A nanobody against a Bacteroidales DNA alkylation repair enzyme

Target, a DNA alkylation repair enzyme from Bacteroidales: MTDIPAFKKALSAEADVRLIKFASSLIPDLKYPMLGVRIPVLRNMAKKIARQEDWREVCTELSRSQTYEERMLAGLIPGYRPLKADELLPVLREMLVPLIDNWTICDCCCSTYVAVRRHREEVFDFLLHYARSSAVYEQRFAAVMLMDHFLIPEYFRQVLDVLTSIRPSGYYAEMGVAWALSVCFVKNPDTTYPIIQSGKIPATVKRMTLRKILESRRTPDSWRTVVRHDLRTA

Starting nanobody, numbered sequentially along the chain: EVQLVESGGGLVQPGGSLRLSCAASDYTSSDYGFGWYRQAPGKGREFVAAISSDGGANYADSVKGRFTISRDNSKNTVYLQMNSLRAEDTAVYYCAAIEERTFDSIYWGQGTQVTVSS

Co-folded model of the target and the binder:
């Protein structure tokens, strides 16, 4: 049984107040106060809780917090568990997605849910719901989950189809889709680039995607001239 | 370790403009957020502006509408466009960087002097 007051005290002891201003300034839509705890520390704490029998009760308590790091922990903890499909989908729907109110919670938590990779068929169909959503962070959730767990040959073309079907409702959804498409490009430029140029995605997302491609150090030099030209004329 | 070198400081008249640059090098292959801080004589270091790797920008209330932070990731350079400068903007301006997915360490440049004077 986790001593939650002692856990919160241990969390606060890891705070660095010098981090608060800079780190919070990178999250324009930050809703809850930040303690200033480094993400690797949060991941280590989440891994420890994830091994405990009471992990769900701990997550429920932390999810109700008005502290950024406690809410981040609530999203991280289930991602470190080897969840089966019948538990995984309710956890994503009812615990993770409701917590996502900024890009850092989306991006840091989504990558942790490696159990998705054992249940791709069920999770892929589940993600289609969020790809069709009008909510910014539900759209980003879909894009980031596809990027993190579905860039394998069996799903690659379907991922491109879903990403291009998203109609972003705001900046962080646009950038989530653009980021995911740029990662797809790095992995398979010959398949991905014609789709980026197909006219199927909004012009804003296309320009963001081309810019992300040029920013990636993994983009082959042979592609940079073409992409740079297309960005100027997009 | 990230290395940060500021440039573009100088003397400017009230109401004038100045553009600061920060060249960033020696990256590990991680996404970085960048910011500008300033320190006037006898004061602590004060937040001015920040920009995430995704391009989202945030500003101190005292500079909103006058200053614009931007970045060109292909050149590893961060900019601060300062318009409608006032005497109270006189300070040493520091570039700062932090790895976004860890919030591990804040890296600082050496600073560049901005003086707003008649």
């Amino acid at each position: 049984m986790t001593d939650i007051p002692a856990f919160k005290k241990a969390l606060s002891a890891e705070a660095d107040v010098r981090l608060i201003k800079f780190a919070s300034s990178l999250i324009p839509d930050l809703k809850y106060p930040m303690l200033g705890v480094r993400i690797p520390v949060l991941r280590n704490m989440a891994k420890k809780i994830a091994r405990q029998e009471d992990w769900r009760e701990v997550c429920t308590e932390l999810s109700r917090s008005q502290t950024y790091e406690e809410r981040m922990l609530a999203g991280l903890i289930p991602g470190y568990r080897p969840l089966k499909a019948d538990e995984l989908l309710p956890v994503l729907r009812e615990m993770l997605v409701p917590l996502i109110d900024n890009w850092t919670i989306c991006d840091c938590c989504c990558s942790t849910y490696v159990a998705v990779r054992r249940h791709r068929e069920e999770v892929f169909d589940f993600l289609l719901h969020y790809a069709r959503s009008s909510a910014v962070y539900e759209q980003r959730f879909a894009a980031v989950m596809l990027m993190d767990h579905f860039l394998i040959p069996e799903y690659f073309r379907q991922v491109l189809d879903v990403l291009t079907s998203i109609r972003p409702s705001g900046y962080y959804a646009e950038m989530g889709v653009a980021w995911a498409l740029s990662v797809c490009f790095v992995k398979n430029p010959d398949t991905t680039y014609p789709i980026i140029q197909s006219g199927k995605i909004p012009a804003t997302v296309k320009r963001m995607t081309l810019r992300k491609i040029l920013e990636s150090r993994r983009t082959p030099d042979s592609w940079r001239t073409v992409v740079r030209h297309d960005l100027r004329t997009a | 370790e990230v290395q940060l070198v500021e440039s573009g400081g100088g003397l400017v008249q009230p109401g004038g403009s100045l553009r600061l640059s920060c060249a960033a090098s020696d990256y590990t292959s991680s996404d970085y957020g960048f910011g500008w801080y300033r320190q006037a004589p006898g004061k602590g270091r004060e937040f001015v502006a920040a920009i995430s790797s995704d391009g989202g920008a945030n500003y101190a209330d005292s500079v909103k509408g006058r200053f614009t932070i931007s970045r060109d990731n292909s050149k590893n350079t961060v900019y601060l466009q300062m318009n409608s400068l006032r005497a109270e903007d006189t300070a040493v301006y520091y570039c700062a960087a932090i790895e976004e997915r860890t919030f591990d360490s804040i890296y600082w440049g050496q600073g560049t002097q901005v003086t707003v004077s008649s």

Nothing here is measured in a lab: structures and outcomes alike are computed predictions.

Mutant 1. The swap is A96->I, at the base of CDR3, where alanine rests against target F22. It is flagged as probably looser than the incumbent, the starting design, which stays. Isoleucine still meets F22, but binder I106 loses that ring, perhaps displaced by the branched side chain.

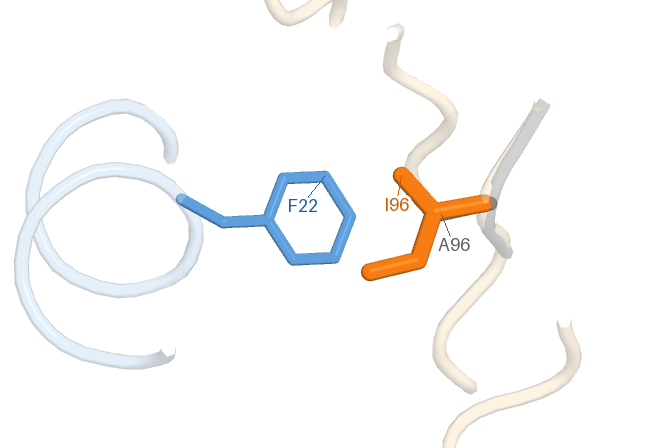
A96->I beside target F22, with the old binder laid onto the new pose, the old side chain gray, the new one orange and the target blue. The close-ups each come from a single predicted structure, whose polar contacts are dashed; the discussion ignores those that don't recur across predictions.

Mutant 2. S52->N changes a CDR2 serine that only grazes target L26. The swap is predicted to favor complex formation strongly, and this mutant becomes the incumbent. Asparagine lies against L26 and hydrogen-bonds to its backbone and to target Y172, while binder R101 gains target C108. The longer amide probably reaches polar partners that serine cannot.

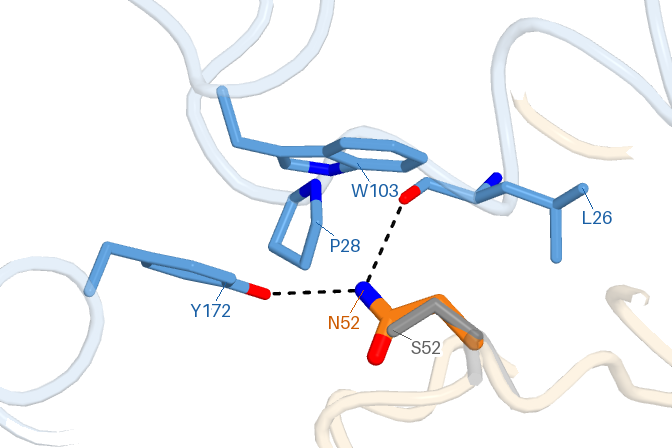
S52->N with target L26, P28, W103 and Y172.

Mutant 3. N52->L + N58->H replaces CDR2 asparagines that hydrogen-bond to the backbone of target L26 and S25, respectively. Should the binder carry both, its affinity is expected to fall sharply, so the incumbent stays. No reliable pose emerges. Leucine cannot make the side-chain hydrogen bonds of N52, a plausible cause, though histidine may share the blame.

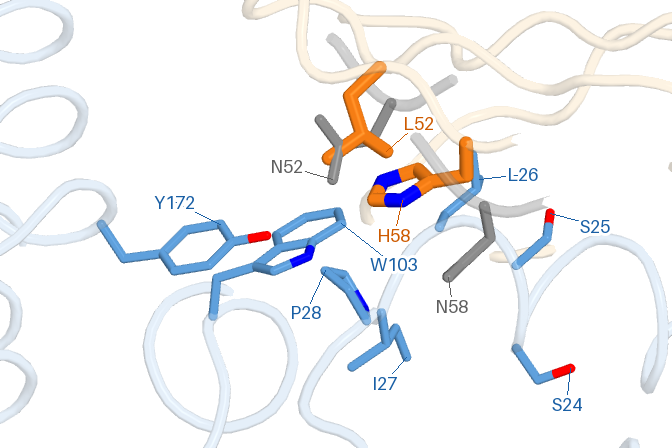
N52->L + N58->H with target S25, L26, P28 and Y172.

Mutant 4. D104->L alters a CDR3 residue whose backbone hydrogen-bonds to target R38. With leucine installed, the design is predicted to be an equivalent binder, and the swap is dropped. The backbone bond survives and leucine adds contact with target P40. A main-chain interaction probably cares little which side chain is attached.

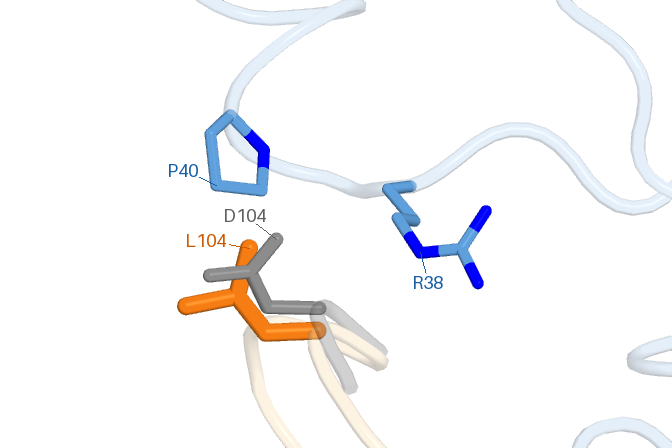
D104->L with target R38 and P40.

Mutant 5. N58->M + E100->F changes the CDR2 asparagine bonded to the backbone of target S25 and a CDR3 glutamate lying against target W103. The variant is annotated as strongly affinity-lowering in the prediction and is discarded. Methionine touches target S25 and P28 without the hydrogen bond. Phenylalanine stays on W103, but neighboring binder R101 loses that ring and its salt bridge to target D107. Either polar loss could explain the drop.

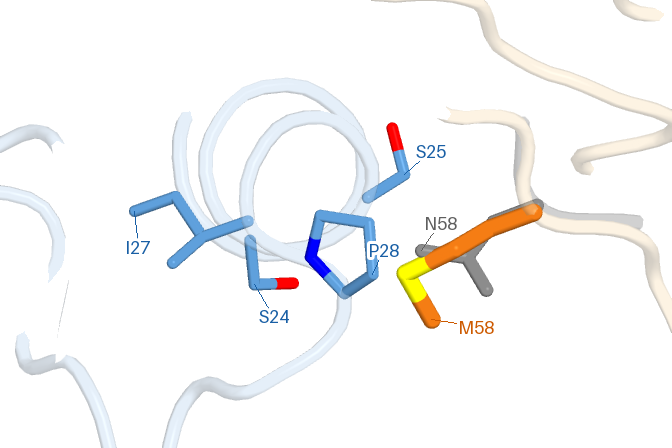
N58->M with target S24, S25, I27 and P28.

Mutant 6. In Y27->P + T102->S, the CDR1 tyrosine has a backbone hydrogen bond to target R217, and the CDR3 threonine pairs backbones with target I39 and touches P40. Versus the incumbent, this is probably an equally good binder, and neither swap is kept. Serine preserves the threonine's contacts. Proline only brushes R217, suggesting that the bond there is dispensable.

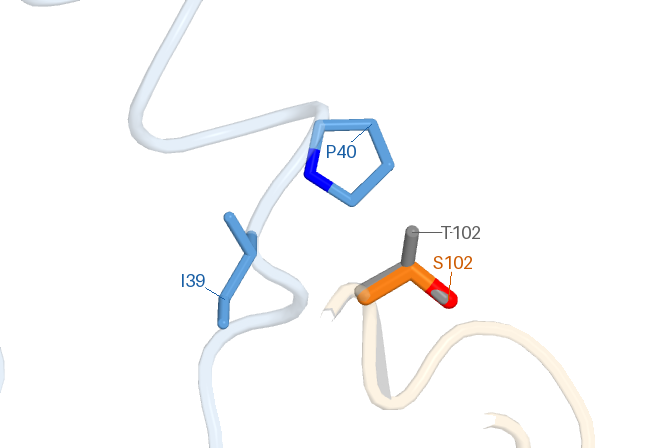
T102->S with target I39 and P40.

Mutant 7. G35->K + A50->S changes small residues facing target F22: the CDR1 glycine skims it and the CDR2 alanine sits against it. The pair is flagged as probably far looser than the incumbent, which stands. Lysine contacts F22 and serine hydrogen-bonds to target S25, but binder Y37 loses F22 and N58 loses its packing on S25. A long, charged chain may crowd the space around the ring, although its effect cannot be separated from the serine's.

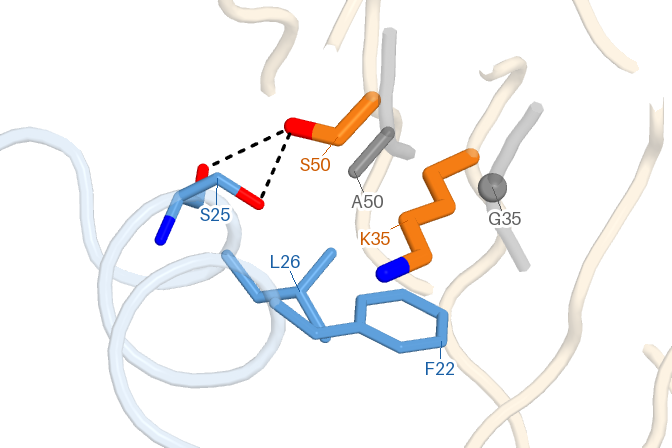
G35->K + A50->S with target F22, S25 and L26.

Mutant 8. S53->N + D104->H combines a CDR2 serine at the fringe of target K212 with the aspartate whose backbone binds target R38. The pair likely leaves complex formation unaffected and is not kept. Asparagine hardly reaches K212 either, and histidine retains the backbone bond, so both side chains seem to contribute little.

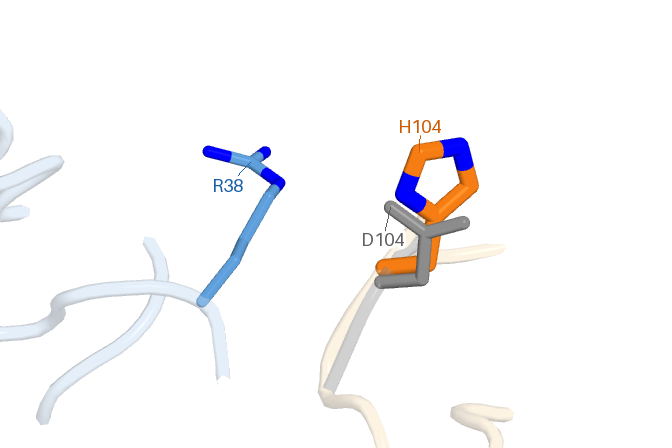
D104->H with target R38.

Mutant 9. Y27->V + A96->L revisits the tyrosine bonded through its backbone to target R217 and the alanine on target F22. Should the binder carry both, its predicted affinity holds steady, and the incumbent stays. Both contacts persist. Since leucine appears tolerated at 96, the trouble with isoleucine may be branching next to the backbone rather than size.

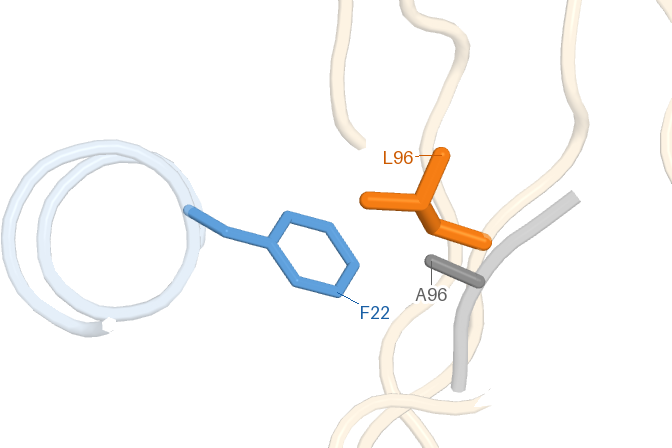
A96->L with target F22.

Mutant 10. The swaps are D54->E + E100->D. In CDR2, D54 forms salt bridges with target R140 and K212 and lies against Y171, Y172 and M175; in CDR3, E100 touches target W103. With both installed, the design is predicted to be a superior binder and becomes the incumbent. E54 keeps R140, Y172 and a backbone bond to Y171, gives up K212 and M175, and reaches W103 despite the like charge of nearby target D107. D100 stays on W103, and binder N52 joins it. Closer packing around this tryptophan may explain the gain, but neither swap is tested alone.

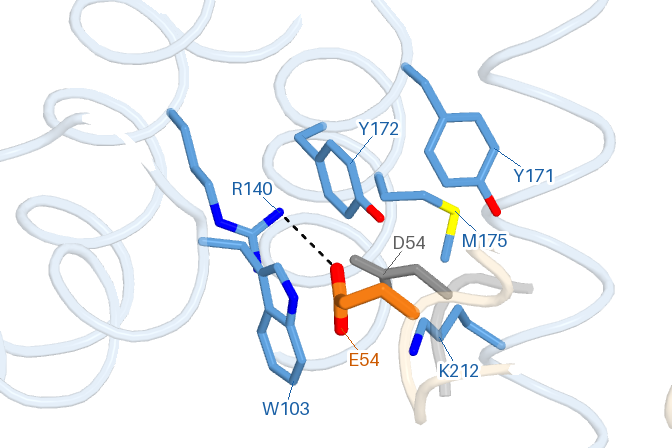
D54->E with target W103, R140, Y171, Y172, M175 and K212.

Mutant 11. G55->Y + F103->W enlarges a CDR2 glycine that grazes target Y171 and a CDR3 phenylalanine nestled among target A23, M34, I39 and Y68. The variant is annotated as affinity-lowering by prediction and is set aside. Tyrosine touches target R211 and hydrogen-bonds to E215. Tryptophan loses Y68 but adds target L19, L26, I27 and T104, while binder D104 loses its salt bridge to target R38. These largely expanded contacts do not explain the decline.

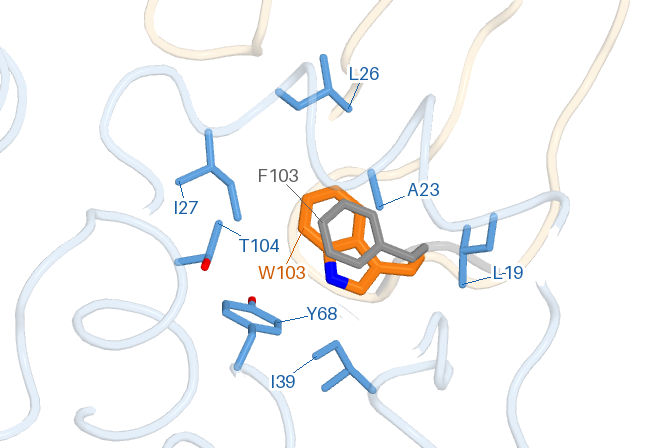
F103->W with target L19, A23, L26, I27, I39, Y68 and T104.

Mutant 12. E54->D + G56->N shortens the glutamate spanning target W103 and R140, and replaces a CDR2 glycine that skims target P28, Y171 and Y172. Versus the incumbent, this is probably the weaker binder, and it is dropped. Asparagine settles against those residues and hydrogen-bonds to Y172. Aspartate keeps R140 and regains target M175 but loses W103. That fits a preference for glutamate's reach, though the asparagine could also be responsible.

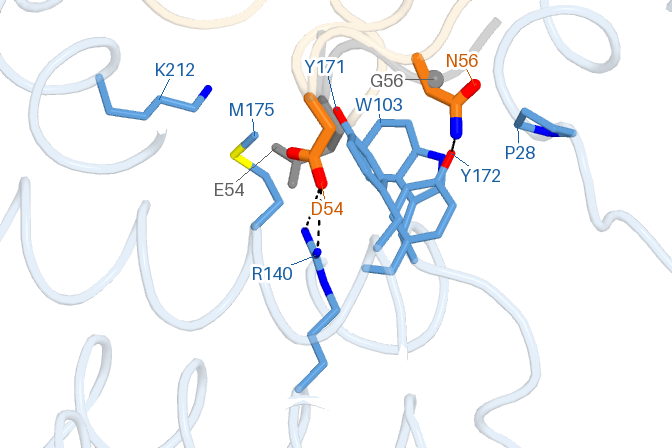
E54->D + G56->N with target P28, W103, R140, Y171, Y172 and M175.

Mutant 13. G33->K puts lysine at a CDR1 glycine that lightly touches target F22 and L26. It is flagged as probably far looser than the incumbent and is discarded. The complex has no dependable pose. There is presumably no room for a long, charged side chain against this hydrophobic patch.

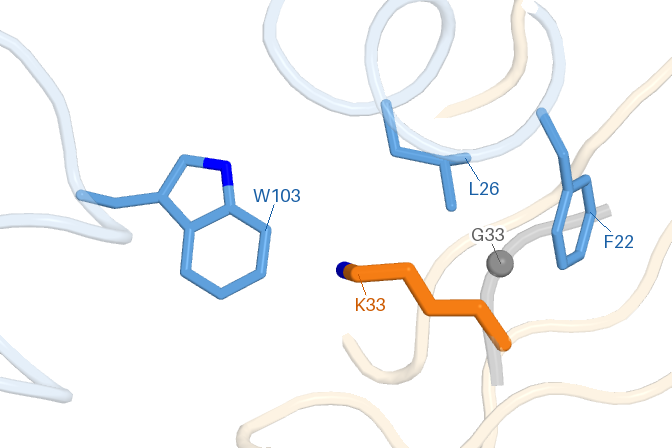
G33->K with target F22, L26 and W103.

Mutant 14. T102->Y changes the CDR3 threonine that pairs backbones with target I39 and rests on P40. The swap likely leaves complex formation unaffected, and the incumbent remains. Tyrosine keeps both contacts, as serine does, so the main chain appears to do the work here.

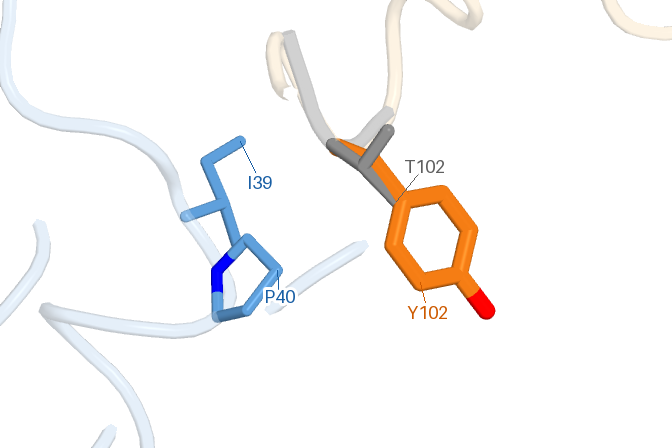
T102->Y with target I39 and P40.

Mutant 15. G56->E + A57->S alters CDR2 residues at the edge of target P28, the glycine also skimming target Y171 and Y172. Should the binder carry both, its affinity is expected to stay level, and neither is kept. Glutamate lies against the tyrosines and hydrogen-bonds to Y172, while serine stays peripheral. Asparagine at 56 makes a similar bond, and neither mutant improves, so that bond may be worth little.

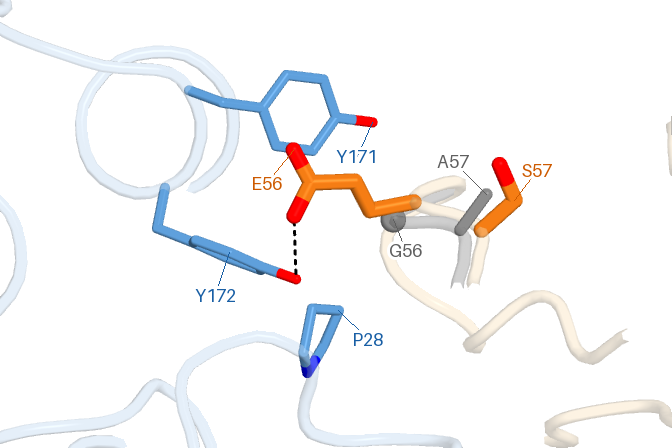
G56->E + A57->S with target P28, Y171 and Y172.

Mutant 16. D104->A trims the aspartate that, in the current incumbent, forms a salt bridge with target R38. With alanine installed, the design is modelled as an equivalent binder, and the swap is not adopted. Alanine scarcely reaches R38. The bridge seems expendable, consistent with the tolerance for leucine and histidine.

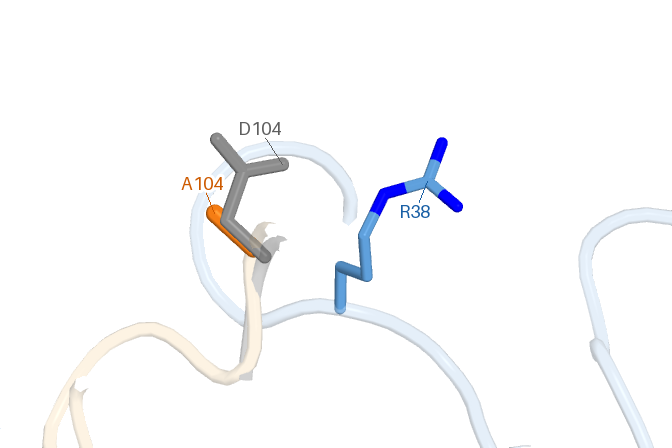
D104->A with target R38.

Mutant 17. Y27->M replaces the CDR1 tyrosine, which now hydrogen-bonds to the backbone of target E215 and leans on R217. The variant is annotated as affinity-preserving in the prediction, and the incumbent stays. Methionine trades these contacts for a backbone bond to R217. As the proline and valine mutants suggest, the ring is probably optional.

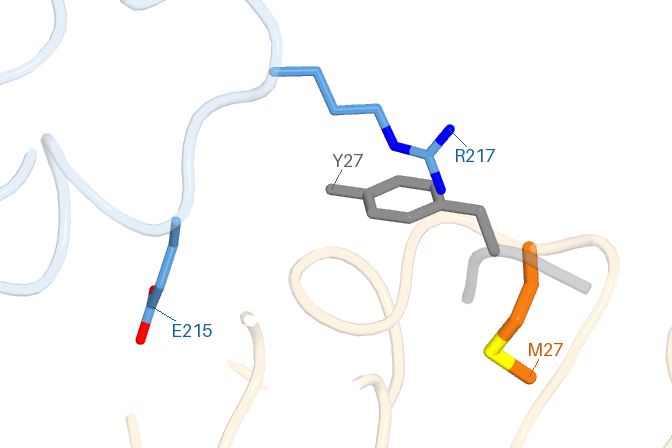
Y27->M with target E215 and R217.

The best design overall is mutant 10, carrying S52->N + D54->E + E100->D. It is predicted to bind far better than the start, with a confidently modelled interface.

Final sequence: EVQLVESGGGLVQPGGSLRLSCAASDYTSSDYGFGWYRQAPGKGREFVAAINSEGGANYADSVKGRFTISRDNSKNTVYLQMNSLRAEDTAVYYCAAIEDRTFDSIYWGQGTQVTVSS

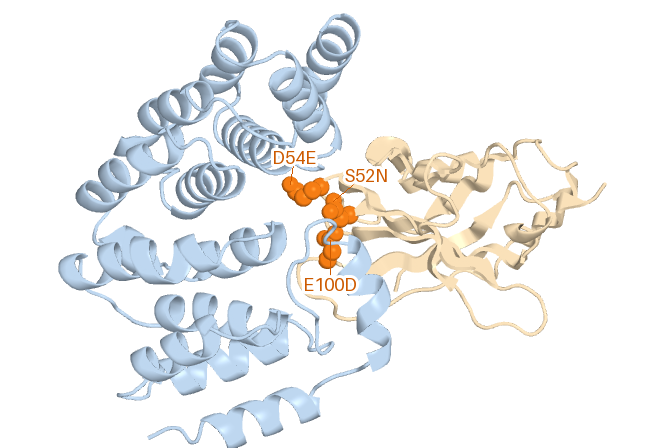
The whole final complex, with the target pale blue, the binder pale orange and the side chains that differ from the start as orange spheres.

The predictions favor a binder that cradles the target helix bearing F22 and S25 with hydrophobic side chains, here Y37, F47, A50, A96, I98 and I106, while F103 sits among target A23, M34, I39 and Y68. Position 33 appears to need to stay small, and perhaps 35 too.

In CDR2 they favor polar groups of the right reach. The clearest case is asparagine at 52, bridging the backbone of target L26 and the side chain of Y172. Less certainly, they favor N58 on the backbone of target S25 and glutamate at 54 against target R140 and W103, accompanied by D100. Binder R101, paired with target D107, and N73, bonded to target E215, look worth keeping but are never themselves swapped. Binder positions 27, 102 and 104 accept varied side chains without predicted gain.

The predictions argue against lysine at 33 and isoleucine at 96. On evidence from paired swaps only, they also discourage lysine at 35 with serine at 50, hydrophobic replacements at 52, 58 or 100, and larger aromatics at 55 and 103 together.